Side-chain replacements in a nanobody against a HIT family protein

The nanobody covered a surface formed mostly by loops, with a few helical residues, on a HIT family protein from Actinomycetes. All structures and binding effects described here were computed rather than measured, and they may be mistaken.

Target sequence: MGSVFSAIINGDLPGRFVWEDEDVVAFLTIAPITQGHTLIVPRKEVDHWQEVDGELWTKVMDVARIVGQAVRPAFDAPRAGLLIAGLEVPHLHVHVFPAYDLGDFNISNANPDPSQESQDDAMTKLRGALRDLGYANNVPD

Starting nanobody: DVQLQASGGGSVQAGGSLRLSCVASQNLDFFLTVGWYRQVPGSQRERVALIYLTRPFYAGSVEGRFTISRDNAKNSIYLQMNNLKPEDSAVYYCRAGNADEYWGQGTQVTVSS

Computed backbone of the complex, before any changes:
């Protein structure tokens, strides 16, 4: 009954996770704008970001910030991009991705068919960067 | 396991049309992506059209001529192919997936001059 993201979180569908805690997960999108494009998702199925409980909102955005700290060194990017759209999946997800130019903020430029090798490489790099930042306890093995 | 069965291929003259169908054994609501790929012998399989969530993506060579759609109520993925060209001749495979992927066995499209 839940969203596709709830199915990924529950393990009913596969995902490439880079962060797990009690309230929040992060996993790679299967349609990245840039390599390393990550979704930060609360386990609780909430829809509109502006209506989420304030404590949960803070936890989601703190994970987004931490993932943003990882994406820059992991992919040698000048910026970490951050956006919320919410028009397709009614389950809050914050996009965090390496940003190299303004065109990277156009979701229509996503690659809907990245190679499995590229996605595995991105997961390895992000997990490594998150561990190097001191968050090993939240990074899946 | 998910099974996909593609159909609708055939022979057609250049400028003609075909509609491919792909029926899934499971509910298509479980898949973030659905799509059509094609392969000519000796080459790698290439993307023709794909829907991620609500967004369609087309190979440049087919844009404006082909239309992908999905009907989740019928567990079906469609590819409407118009103004067909000889270079569109290939085996067409449907695909559905998330981080994993499932493939149909393919349907032959042959376009003659």
């Amino acid at each position: 009954m839940g969203s596709v993201f709830s199915a990924i979180i529950n393990g009913d569908l596969p995902g490439r996770f880079v962060w797990e805690d009690e309230d929040v997960v992060a996993f790679l999108t299967i349609a990245p704008i840039t390599q390393g494009h990550t979704l930060i998702v609360p386990r609780k199925e909430v829809d509109h970001w502006q209506e989420v409980d304030g404590e949960l909102w803070t936890k989601v955005m703190d994970v987004a910030r931490i993932v943003g700290q990882a994406v820059r060194p992991a992919f040698d990017a000048p910026r970490a991009g951050l956006l919320i759209a919410g028009l397709e999946v009614p389950h809050l997800h914050v996009h965090v991705f390496p940003a190299y130019d303004l065109g990277d903020f156009n979701i229509s430029n996503a690659n809907p068919d990245p190679s499995q090798e590229s996605q595995d490489d991105a997961m390895t790099k992000l997990r490594g960067a998150l561990r190097d930042l001191g968050y090993a306890n939240n990074v899946p093995d | 396991d998910v099974q996909l069965q593609a159909s609708g291929g055939g022979s057609v003259q250049a400028g003609g049309s075909l509609r491919l169908s792909c029926v899934a054994s499971q509910n298509l609501d479980f898949f973030l992506t659905v799509g059509w790929y094609r392969q000519v012998p000796g080459s790698q399989r290439e993307r023709v059209a794909l829907i991620y969530l609500t967004r369609p993506f087309y190979a440049g060579s087919v844009e404006g001529r082909f239309t992908i759609s999905r009907d989740n109520a019928k567990n079906s993925i469609y590819l409407q192919m118009n103004n067909l060209k000889p270079e569109d001749s290939a085996v067409y495979y449907c695909r559905a997936g998330n981080a994993d992927e499932y493939w149909g066995q393919g349907t032959q499209v042959t376009v003659s001059s």

Numbering is sequential along each chain, not by an antibody scheme. Each mutant was made from, and compared with, the best design up to that point, called the parent sequence.

Mutant 1 combined F30R, Y58F, A99S and E101A. In CDR1, F30 grazed target L13, while Y58 in CDR2 had no steady contact. In CDR3, A99 lay against target P14, and both its backbone and E101 hydrogen-bonded to target Q116. The mutant was predicted to bind much more weakly and was discarded. R30 packed on L13 and S99 bonded to target R16, but A101 lost Q116, and the packing on P14 by residue 99 disappeared. These losses may have mattered, although no replacement was isolated.

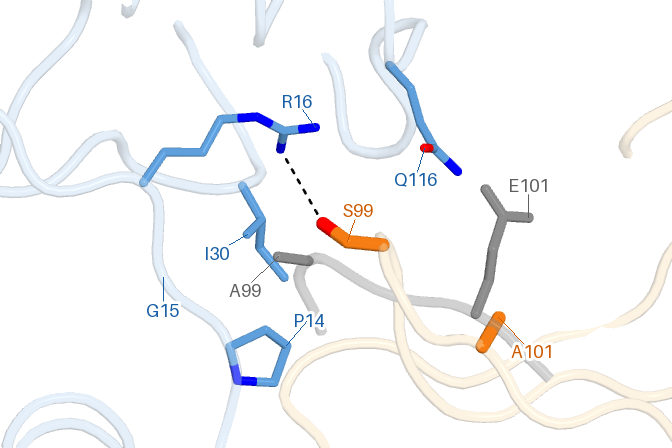
A99S and E101A near target P14, R16 and Q116, with old side chains in gray, new ones in orange and target residues in blue. Throughout, dashed lines are the polar contacts of just the one model drawn; only those that persist from model to model count as bonds in the text.

Mutant 2 carried F30V, T33S, F57Y and G97R. F30 brushed target L13, T33 brushed target I30 and P112, F57 in CDR2 rested on P112, and G97 in CDR3 made no lasting contact. Predicted binding was tighter, and this became the parent sequence. V30 packed on L13, S33 stayed near I30, and Y57 retained P112. R97 packed on I30 and hydrogen-bonded to the backbone of I30 and P112. Its long side chain plausibly filled a gap left by glycine, but the gain belonged to the whole set.

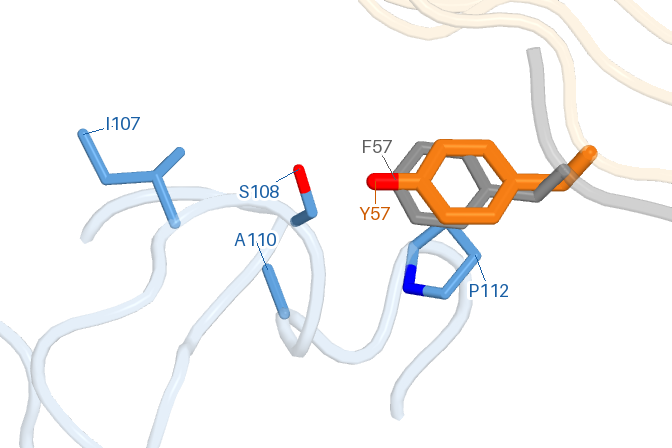
F57Y beside target I107, S108, A110 and P112.

Mutant 3 introduced Y52N and L53G in CDR2. Y52 hydrogen-bonded to target T29 and packed on I30 and A31, while L53 lay against target E88 and V89. This mutant was predicted to bind far more weakly and was rejected. N52 found the backbone of target P112, G53 made no steady contact, and binder T54 lost its hold on E88. Removing both large side chains probably left the loop poorly supported.

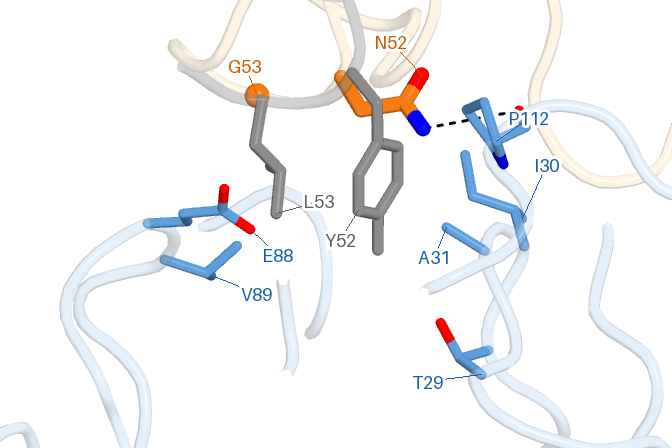
Y52N and L53G with target T29, I30, A31, E88, V89 and P112.

Mutant 4 had only Y52L, replacing the ring that met target T29, I30 and A31. Weaker binding was predicted, so tyrosine stayed. Leucine still packed on I30 and A31 and reached target P112, but it could not hydrogen-bond to T29, and binder T54 again lost target E88. Tyrosine therefore seemed to help position its neighbors in the loop.

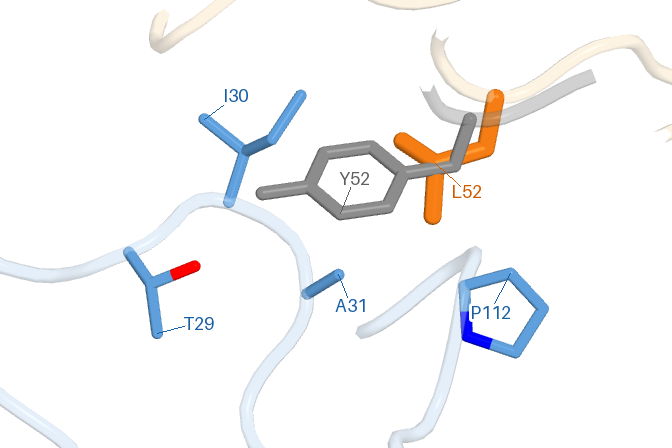
Y52L among target T29, I30, A31 and P112.

Mutant 5 paired R97Q with D100S in CDR3. R97 bonded to the backbone of target I30 and P112, and D100 rested on target P14. The pair was predicted to bind more weakly and was dropped. Q97 packed on I30 without the backbone bonds, and S100 only skimmed P14, although binder N98 moved against it. The shorter side chains may have reached the target less well.

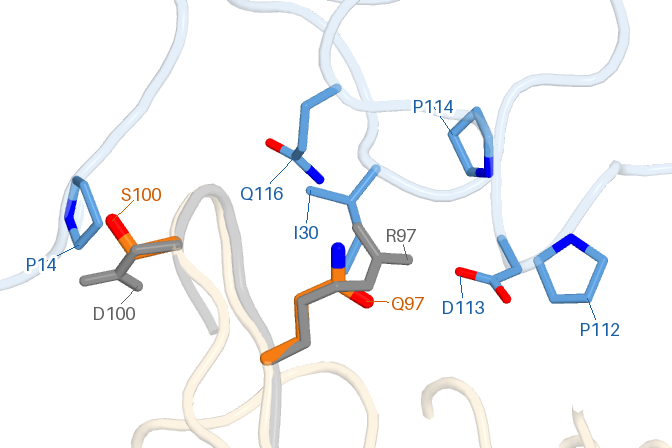
R97Q and D100S near target P14, I30, P112 and D113.

Mutant 6 contained L50A, at a CDR2 position that packed on target P112 and D113. Predicted binding was essentially unchanged, and the parent sequence was retained. Alanine made no steady contact, but framework R47 now packed on P112 and formed a salt bridge with D113, perhaps compensating for the missing leucine.

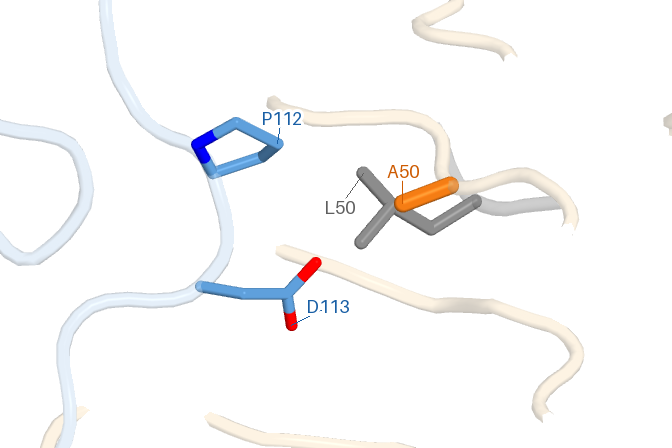
L50A opposite target P112 and D113.

Mutant 7 joined L32S in CDR1 to N98G in CDR3. L32 sat against target V4 and I30, whereas N98 lightly touched target L13 and I30. The prediction was for much weaker binding, and neither replacement was kept. No reliable binding arrangement emerged. Serine would cover the nonpolar V4 and I30 poorly, and glycine could loosen CDR3, but these effects could not be separated.

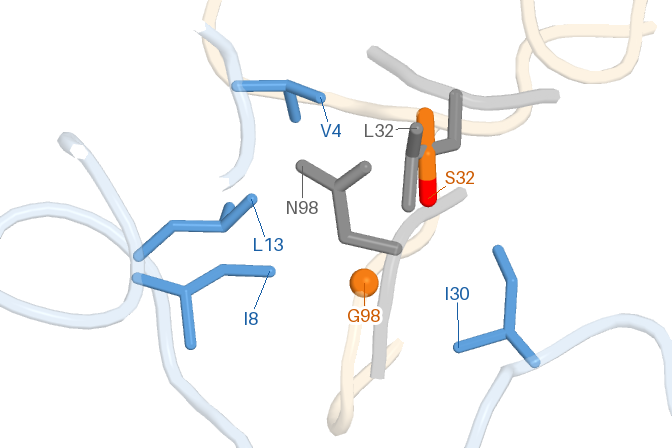
L32S and N98G with target V4, I8, L13 and I30.

Mutant 8 brought together L50V and P56T in CDR2. L50 packed on target P112 and D113, and P56 had no stable contact. It was predicted to bind more tightly and became the parent sequence. V50 touched the same residues lightly, T56 remained out of contact, and binder R47 gained a salt bridge with D113. A smaller residue 50 apparently made room for R47. However, L50A had produced that bridge without a gain, so valine's remaining bulk or a change in the loop at 56 may have contributed.

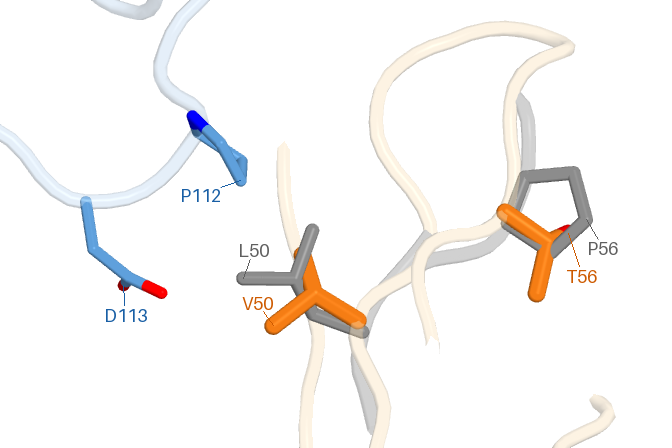
L50V and P56T near target P112 and D113.

Mutant 9 comprised V50R and D100N. V50 lay at the edge of target P112 and D113, and D100 packed on target P14. Modelled binding was much weaker, leaving the parent sequence in place. R50 packed on P112 and N100 kept P14, but framework Y37 lost its packing on D113. Another bulky cation may have crowded this region, though the loss of charge at 100 could also have mattered.

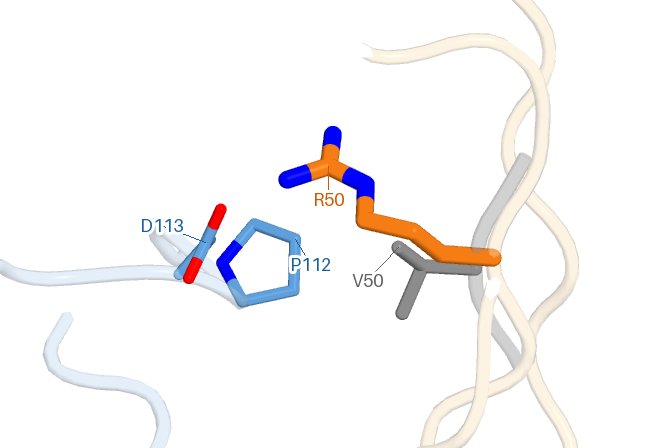
V50R facing target P112 and D113.

Mutant 10 made the replacements S33K and R55D. S33 in CDR1 just reached target I30. R55 in CDR2 formed a salt bridge with target E88 and a hydrogen bond to the backbone of target I107. The mutant was expected to bind far more weakly and was set aside. Its placement on the target was uncertain. Aspartate would be expected to repel E88, and lysine may have been too large for position 33.

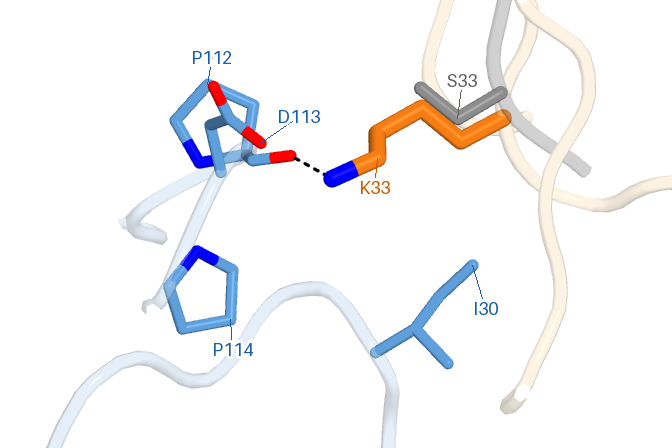
S33K near target I30, P112, D113 and P114.

Mutant 11 consisted of R95N, at the base of CDR3, where arginine formed a salt bridge with target D113. Tighter binding was predicted, making this the parent sequence. N95 had no steady target contact. Binder R47 gained a hydrogen bond to target N111, R97 shifted from target I30 to D113, and N98 packed on target P14. With R47 already paired to D113, removing a nearby positive charge may have relieved crowding or repulsion.

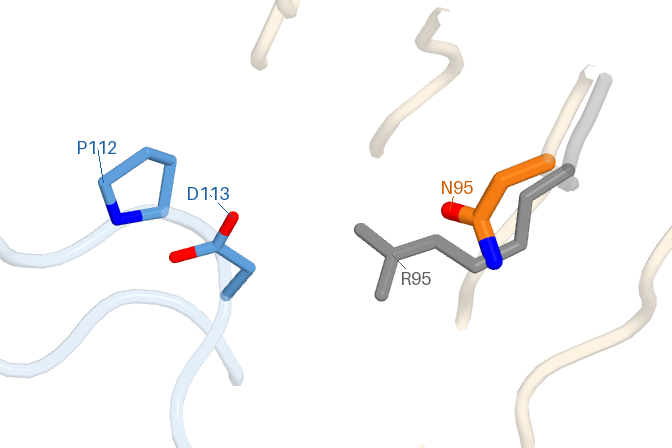
R95N beside target P112 and D113.

Mutant 12 carried T54K in CDR2. T54 packed on target E88 and hydrogen-bonded to it through both side chain and backbone. The mutant was predicted to bind about as tightly as before, and threonine was retained. Lysine preserved the packing and backbone bond, but its side chain bonded to the backbone of target L87 instead of forming a salt bridge with E88. The exchange was apparently an even one.

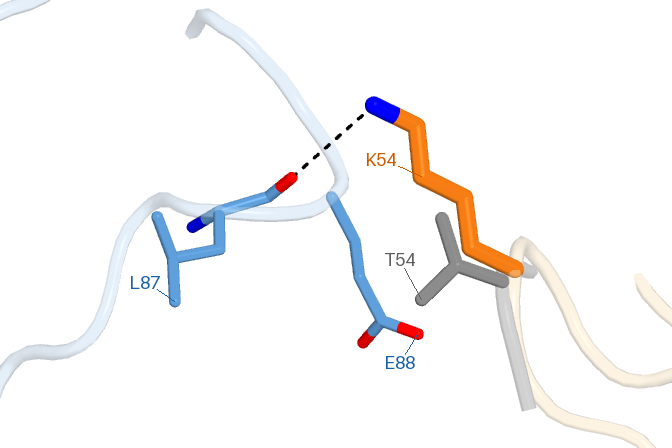
T54K with target L87 and E88.

Mutant 13 combined L32N, L53H, Y57D and A99S. L32 packed on target V4 and I30, and L53 on E88 and V89. Y57 lay on target P112 and by now bonded to the backbone of S108. A99 packed on target P14 and G15, and its backbone bonded to R16. Far weaker binding was predicted, and the set was discarded. The complex could not be modelled with confidence. Making several packing residues more polar at once was a likely cause.

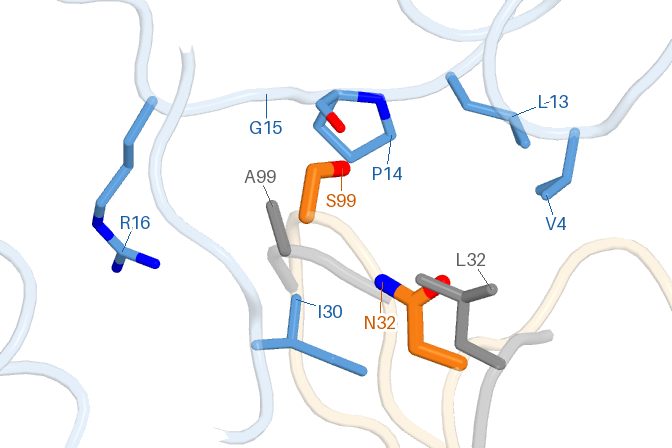
A99S and L32N, laid onto the parent's pose, near target V4, P14, G15, R16 and I30.

Mutant 14 paired Y57R with A99S. Y57 contacted target S108 and P112, and A99 contacted target P14, G15 and R16. This pair was predicted to bind more weakly and was not carried forward. S99 kept alanine's contacts and added a hydrogen bond to R16. R57 bonded to the backbone of S108 and A110 but no longer packed on P112, suggesting that added hydrogen bonds did not make up for a ring against proline.

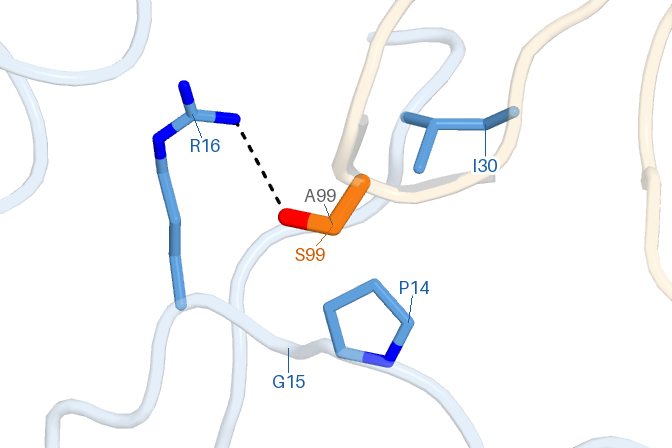
A99S alongside target P14, G15, R16 and I30.

Mutant 15 contained Y57R and R97V. Y57 bridged target S108 and P112, while R97 packed on target D113. The mutant was predicted to bind much more weakly, and the parent sequence stood. No dependable arrangement was found. The drop exceeded that of mutant 14, hinting that short, uncharged valine suited position 97 poorly, although the two mutants also differed at 99.

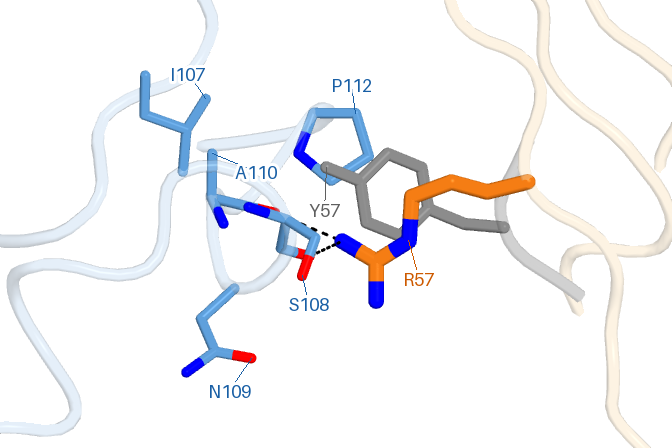
Y57R near target I107, S108, N109, A110 and P112.

The best design was mutant 11, carrying F30V, T33S, L50V, P56T, F57Y, R95N and G97R. It was predicted to bind far more tightly than the starting nanobody, with a confidently modelled interface.

Final nanobody: DVQLQASGGGSVQAGGSLRLSCVASQNLDVFLSVGWYRQVPGSQRERVAVIYLTRTYYAGSVEGRFTISRDNAKNSIYLQMNNLKPEDSAVYYCNARNADEYWGQGTQVTVSS

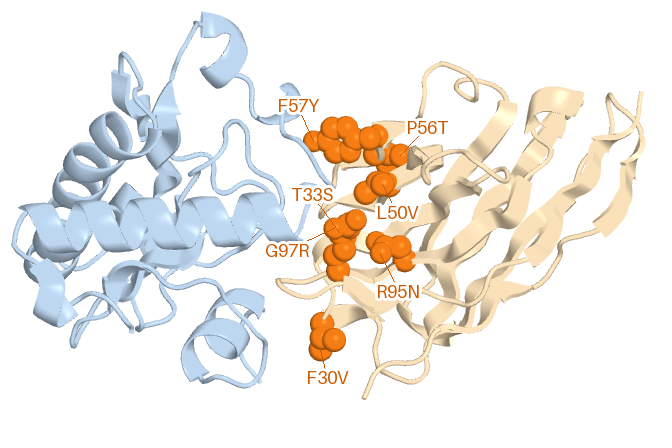
The final complex, with the target in pale blue, the binder in pale orange and side chains that differ from the start as orange spheres.

On this target, the predictions favored nonpolar or aromatic packing: binder L32 on target V4 and I30, Y52 on I30 and A31, L53 on E88 and V89, and Y57 on P112. Binder V30 covered target L13, and residues 98 to 100 covered P14. At the acidic sites, they favored R55 and T54 against target E88, with lysine tolerated at 54, and Y37, R47 and R97 around target D113, with a small residue at 50 and neutral asparagine at 95. They disfavored further arginines around D113, leucine at 52, and combinations that shortened residue 97, put an acid at 55 or made the packing residues polar. Most of these preferences came from grouped replacements, so the evidence for individual positions was clearest at 50, 52, 54 and 95.